# Mutating a nanobody against ribosomal protein L7/L12

A glutamate on a helix, neighbored by leucines and lysines, marks this site on the 50S ribosomal protein L7/L12 of Candidatus Karelsulcia muelleri. All structures and binding effects described here were computed, and none was tested at the bench.

Target sequence: MKIKKIAKELVSLTVLQINELSKILHEKYGIDDISLTTNTQNPQTSAHQKTKEKVQTKFDLILKTPGQSKLAVIKLIRSLTGHGLKDSKELVDKVPSIIKSNLNKAEAELLIKEFYKIGALAELK

Starting nanobody, numbered sequentially rather than by an antibody scheme: EVQLVESGGGLVQAGESLRLSCAASGSVDDILLMGWYRQPPGKQREGVAAITSGDYIWYAESVKGRFAISKANAKNTVYLQMNSLRPEDTAVYYCKVIAGGGEYWGQGTQVTVSS

Co-folded model of the target and the binder:
């Protein structure tokens, strides 16, 4: 029963959530197997040899100000996060707030443009 | 949950074209972003192209001018037209969708370009 429950939970995770789980396993339990586990995306493989500095490949999207159209911002946050109306409104009211984490740079930049279109200011971090 | 079905991969010769499709089904409300990623043999997965619900488009520099992303909202489908294919475009191509608070990935479709 316990193993089947865990398997069910794992299959329901998004790629973003699996990446977070990987980080937690690495940080808390010292599990350093960075190989992909099941067709999930692993941004970290091999190739980059001698360079000591690591280029950041995952970003958080931070809402800095919702602007004048809070309802439009709330709708966009709901599409992005899946949060209910109340939770999305709270993110808009408690700026600066993290809307979504673990985005690649291209995706984050496109989403910043979507927020800007409706009058909001977001940035990646 | 959203399920993604990719199609259109295959083996082609350099200079030829392929069109990839990715159809989203299930709980497909509020699709915000659809895109394509690829993983070349022995390399890490890299972004190829993305399009938002507001029609903002991004392309990787290596494909700009050769690939075109488009979508059919009525079908919840994203397309990647790949023209002037080169051997270095050989990879498994993955569809990605951000919708309703989730990120969803397809199973991948192989594209092989021979010289």
């Amino acid at each position: 029963m316990k193993i089947k429950k865990i398997a069910k939970e794992l299959v329901s995770l998004t790629v973003l959530q699996i990446n977070e789980l990987s980080k937690i396993l690495h940080e808390k339990y010292g599990i350093d197997d960075i190989s992909l586990t099941t067709n999930t995306q692993n941004p970290q493989t091999s190739a980059h040899q001698k360079t000591k500095e690591k280029v950041q490949t995952k970003f958080d999207l931070i809402l800095k100000t919702p602007g004048q159209s809070k309802l439009a911002v709330i709708k966009l946050i709901r599409s992005l996060t899946g949060h209910g109306l109340k939770d999305s409104k709270e993110l808009v009211d408690k700026v600066p707030s993290i809307i979504k984490s673990n985005l690649n740079k291209a995706e984050a930049e496109l989403l910043i443009k979507e927020f800007y279109k409706i009058g909001a200011l977001a940035e990646l971090k | 949950e959203v399920q993604l079905v990719e199609s259109g991969g295959g083996l082609v010769q350099a200079g030829e074209s392929l069109r990839l499709s990715c159809a989203a089904s299930g709980s497909v409300d509020d699709i915000l972003l659809m895109g394509w990623y690829r993983q070349p043999p022995g390399k890490q997965r890299e972004g190829v192209a993305a399009i938002t619900s507001g029609d903002y488009i991004w392309y990787a520099e290596s494909v700009k001018g050769r690939f075109a992303i488009s979508k059919a909202n009525a079908k919840n489908t994203v397309y990647l037209q790949m023209n002037s294919l080169r051997p270095e475009d050989t990879a498994v191509y993955y569809c990605k969708v951000i919708a309703g608070g989730g990120e969803y990935w397809g199973q991948g479709t192989q594209v092989t370009v021979s010289s």

That glutamate, E114, shared its helix with target E107 and L110. The nanobody laid CDR2 along this helix, while CDR1 and CDR3 reached target S79 on another. Every mutation below was in the nanobody.

## Step 1: G101->A

G101 in CDR3 made a backbone-to-backbone hydrogen bond with target S79. With alanine there, predicted binding was weaker. The bond disappeared and the nanobody shifted, suggesting that even a methyl group disturbed this close approach.

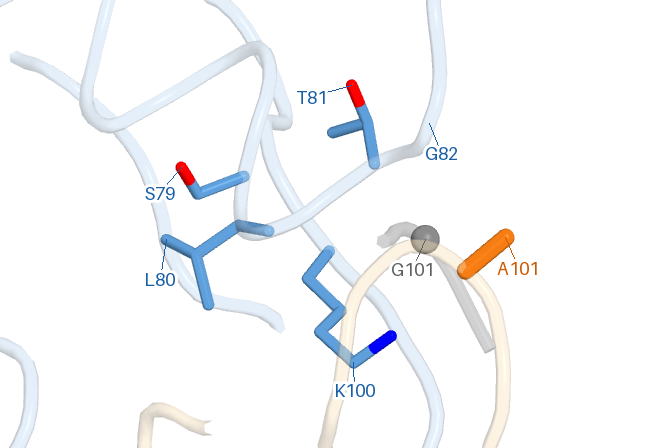
G101->A near target S79, L80, T81, G82 and K100, with the old side chain gray, the new one orange and target residues blue. Dashes in these pictures mark polar contacts in a single prediction; some don't hold up in repeat predictions, and the text doesn't count them.

## Step 2: S53->K/G101->A

The same alanine was paired with lysine at CDR2 position 53, where serine had grazed target E114. Predicted affinity decreased. K53 also only grazed the glutamate, and A101 again lacked the backbone bond, probably repeating the earlier problem.

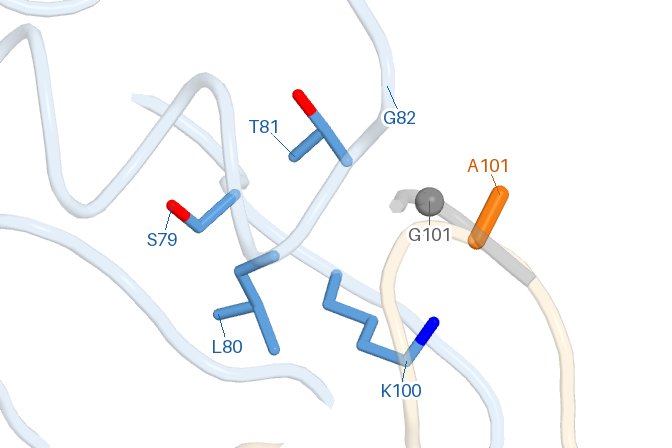
G101->A beside target S79 to G82 and K100.

## Step 3: G54->S/I98->M

G54 in CDR2 bonded to target E114 through its backbone, and I98 in CDR3 skimmed target L80, L103 and E107. Predicted binding was stronger, and both mutations were kept. S54 retained the backbone bond and added hydrogen bonds to target E114 and K117, as suits a small hydroxyl among charges. M98 packed against target E107, so either change could have helped.

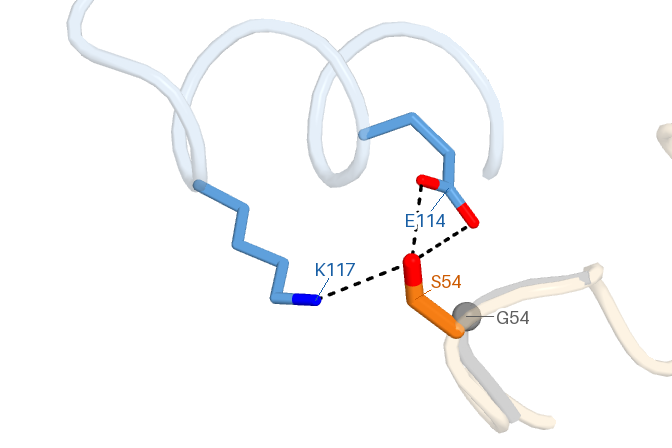
G54->S with target E114 and K117.

## Step 4: L32->I/S53->R

L32 in CDR1 rested on target L76, L80 and L111, while S53 still made little contact with target E114. The pair increased predicted affinity and joined the best design so far. I32 packed against target L76 and E114. R53 hydrogen-bonded to target S79 and, through its backbone, to E114. Bridging the two helices may have helped, though neither mutation was tested alone.

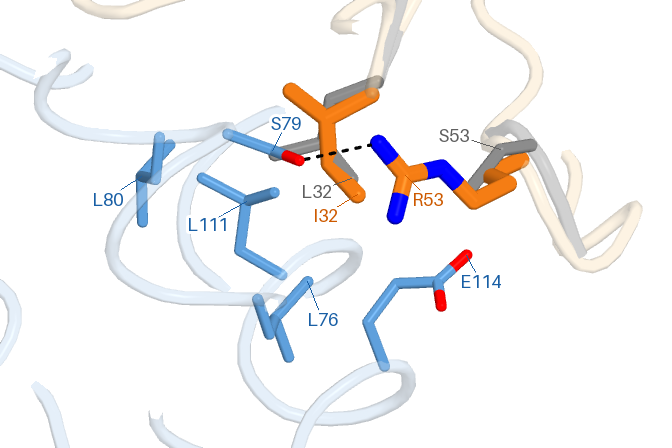
L32->I/S53->R among target L76, S79, L80, L111 and E114.

## Step 5: G101->Y

By now G101 bonded to the backbones of both target S79 and L80. Tyrosine weakened predicted binding. It lay against target G82, apparently a poor exchange for the two bonds it lost.

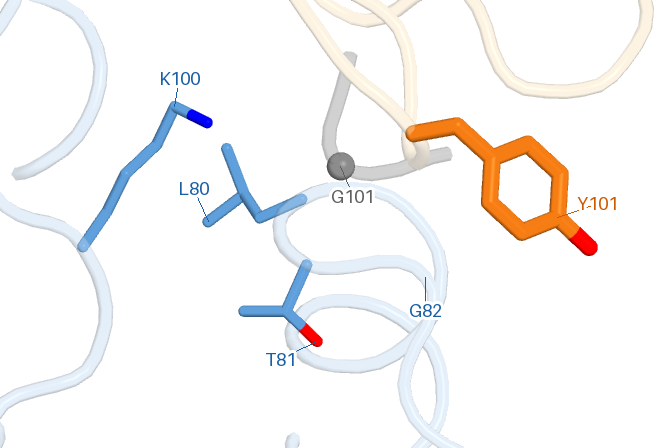
G101->Y near target L80, T81, G82 and K100.

## Step 6: T52->N/S54->Y

In CDR2, T52 packed against target L110 and E114, S54 against K117, and both hydrogen-bonded to E114. Predicted affinity fell sharply. N52 hardly reached the helix, and Y54 packed against target E114 and K117 without hydrogen bonds. R53 traded its own hydrogen bonds for a salt bridge to target E114. Dismantling this polar network probably explained the loss, though the blame could not be divided.

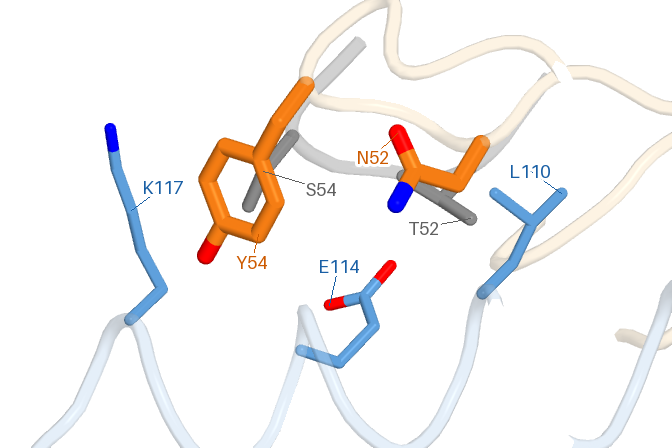
T52->N/S54->Y against target L110, E114 and K117.

## Step 7: D30->Y/G101->S

D30 in CDR1 only brushed target S79, while G101 held its two backbone bonds. Predicted binding came out weaker. Y30 packed against target S79, but S101 had no stable contact and R53 lost its bond to S79. Given the earlier steps, removing the glycine was the likelier cause.

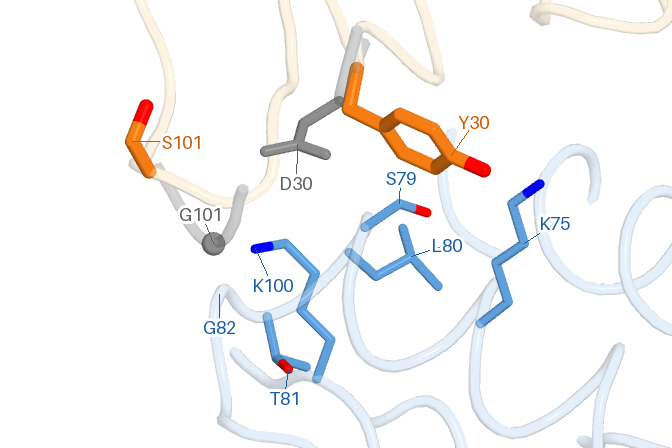
D30->Y/G101->S around target K75, S79 to G82 and K100.

## Step 8: Y56->F

Y56 in CDR2 lay across target K113, E114 and K117. Removing its hydroxyl left predicted affinity essentially unchanged, and tyrosine stayed. Phenylalanine covered the same residues, suggesting that the ring did the work against their long side chains.

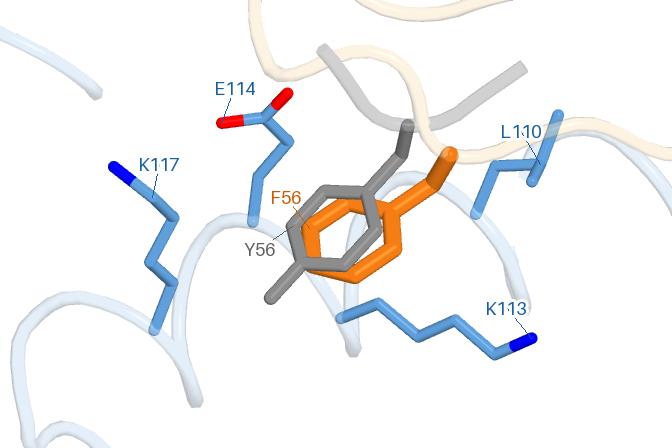
Y56->F over target L110, K113, E114 and K117.

## Step 9: D30->A/K96->I

D30 had only a glancing contact with target S79, and K96 in CDR3 formed a salt bridge with target E107. This pair lowered predicted affinity. A30 remained peripheral, while I96 and neighboring L33 made little contact with the glutamate. The missing charge partner was the most plausible cause.

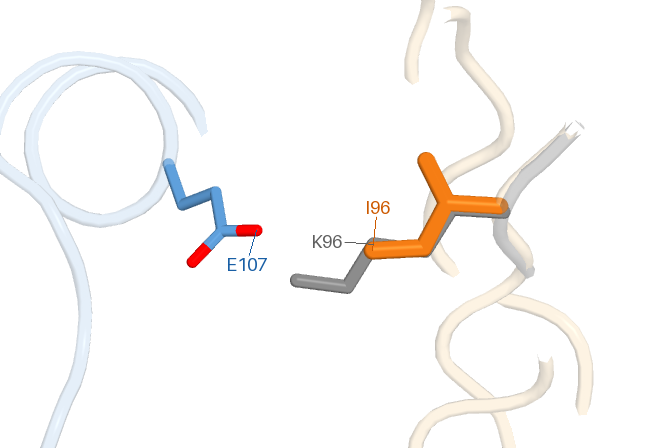
K96->I opposite target E107.

## Step 10: D30->S/L33->F

Both mutations lay in CDR1, where D30 skimmed target S79 and L33 packed against target E107 and L110. Predicted binding was about the same, and neither was adopted. The replacements made similar contacts. Elsewhere, a new salt bridge from nanobody E103 to target K100 may have offset a lost hydrogen bond from framework Y37 to target N104.

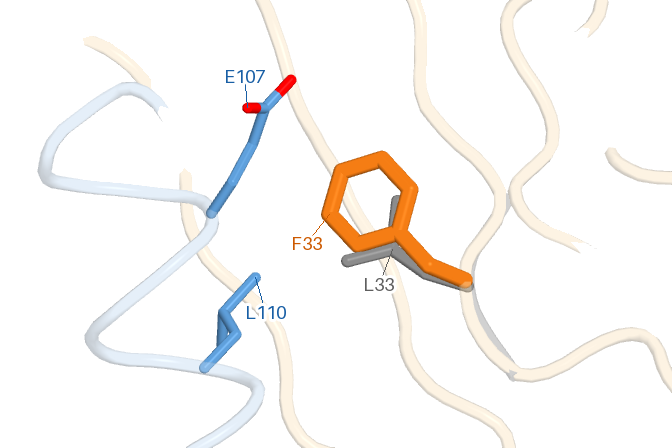
L33->F with target E107 and L110.

## Step 11: A50->L

A50 in CDR2 scarcely reached target L110. Leucine strengthened predicted binding and was carried forward. It packed against target A106, E107 and L110, while nanobody L33 gave up its L110 contact. The larger hydrophobic side chain probably filled space that alanine had left open.

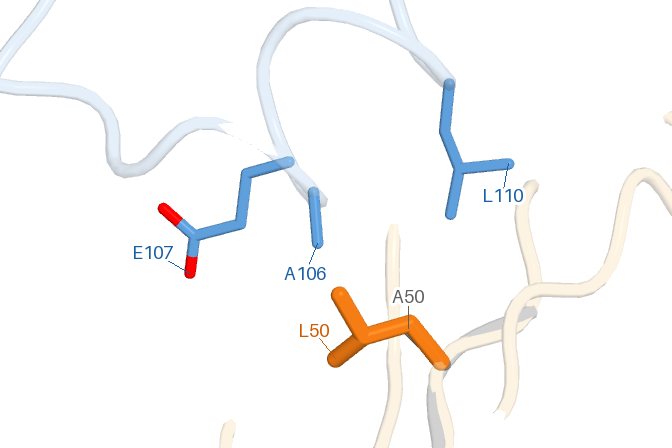
A50->L near target A106, E107 and L110, with the old binder laid onto the new pose.

## Step 12: G100->I

G100 in CDR3 also made a backbone-to-backbone bond with target S79. Predicted affinity decreased with isoleucine. The bond survived and contacts were gained elsewhere, so the contacts did not explain the result. The loop may have needed glycine's conformational freedom.

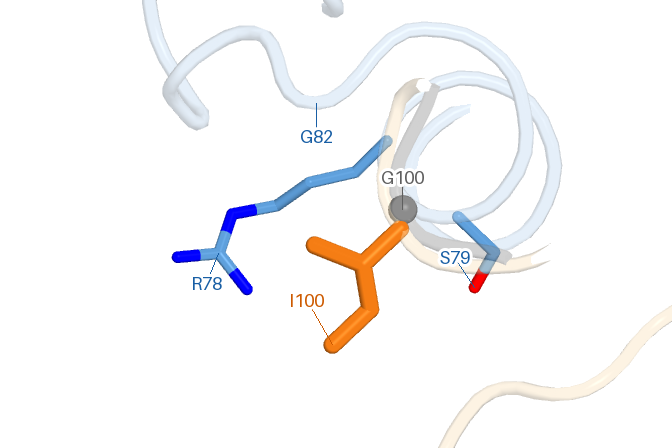
G100->I beside target R78, S79 and G82.

## Step 13: L33->F/G100->L

L33 now packed only against target E107, and G100 still bonded to target S79. The double mutant had weaker predicted binding. F33 kept its contact, but L100 lost the bond, and I32 slid from target L76 and E114 toward S79. Since F33 had been tolerated in step 10, suspicion fell on replacing the glycine.

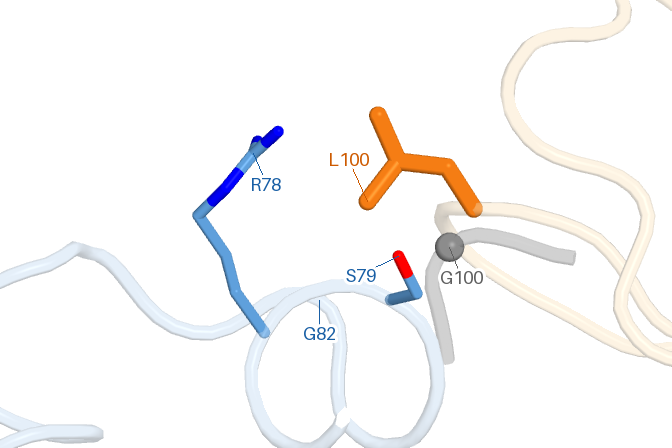
G100->L near target R78, S79 and G82.

## Step 14: L50->V

L50 spanned target A106, E107 and L110. Shortening it to valine made little difference to predicted affinity, and leucine was retained. V50 packed only against target L110, hinting that this contact accounted for the advantage over alanine.

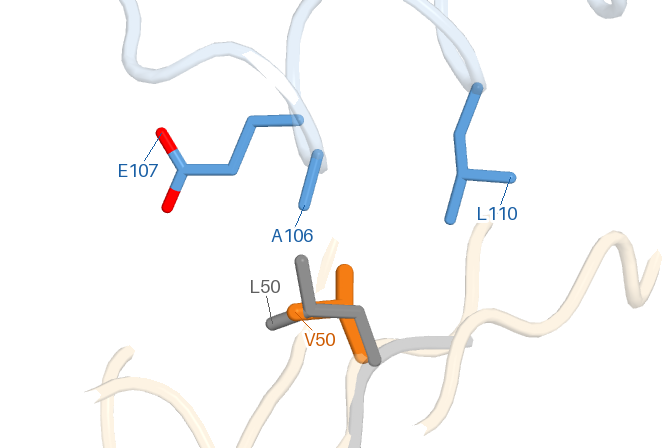
L50->V facing target A106, E107 and L110.

## Step 15: D30->Y/G101->N

D30 still just brushed target S79, whose backbone was bonded to G101. Predicted binding weakened. Y30 again packed against that serine, N101 found no lasting partner, and R53 lost both hydrogen bonds. As in step 7, the glycine's removal probably mattered most.

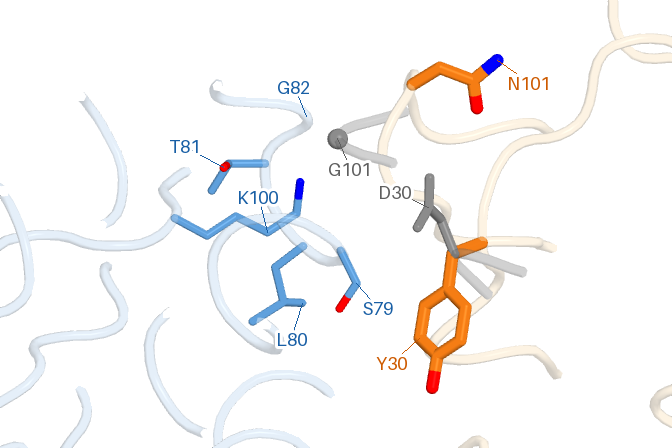
D30->Y/G101->N around target S79 to G82 and K100.

## Step 16: L33->T/L50->I

L33 leaned on target E107, and L50 on A106, E107 and L110. Predicted affinity held roughly steady, and both leucines stayed. T33 merely grazed target L111, while I50 kept the L110 contact, again suggesting that this was the one that counted.

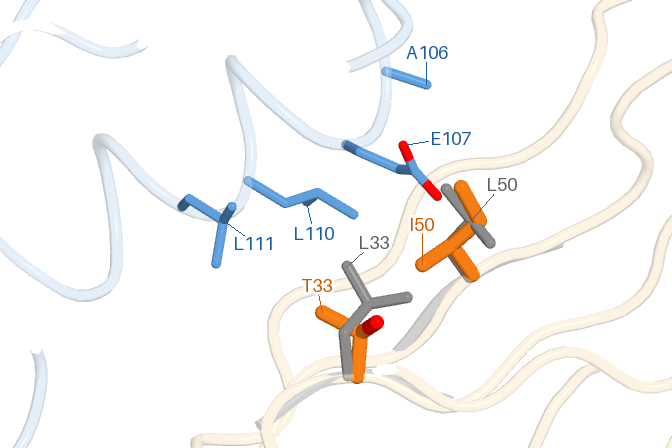
L33->T/L50->I with target A106, E107, L110 and L111.

## The final design and what this target wants

The best design overall came from step 11 and carried L32->I/A50->L/S53->R/G54->S/I98->M. Its interface was modeled with confidence, and its predicted binding was much stronger than at the start.

Final sequence: EVQLVESGGGLVQAGESLRLSCAASGSVDDIILMGWYRQPPGKQREGVALITRSDYIWYAESVKGRFAISKANAKNTVYLQMNSLRPEDTAVYYCKVMAGGGEYWGQGTQVTVSS

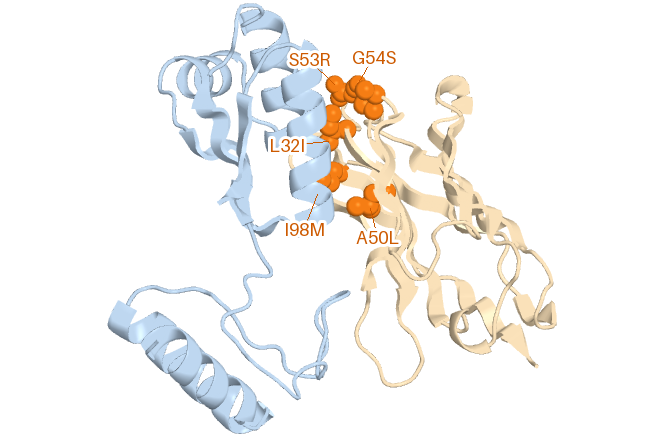
The final complex, with the target pale blue, the nanobody pale orange and side chains that differ from the start as orange spheres.

The predictions favored small hydroxyl side chains at nanobody positions 52 and 54, hydrogen-bonded to target E114, and a lysine at 96 paired with target E107. Target L110 was best covered by leucine, valine or isoleucine at 50, and an aromatic ring at 56 suited target K113, E114 and K117. I32, R53 and M98 belonged to favorable pairs, but their individual contributions remained unknown. Nanobody Y37 and W58 also contacted the target and were never varied, while positions 30 and 33 appeared more forgiving.

The predictions argued against replacing either G100 or G101, whose backbones met target S79. They also disfavored the pairs that removed the salt bridge to target E107 or traded hydrogen bonds to E114 for bulk.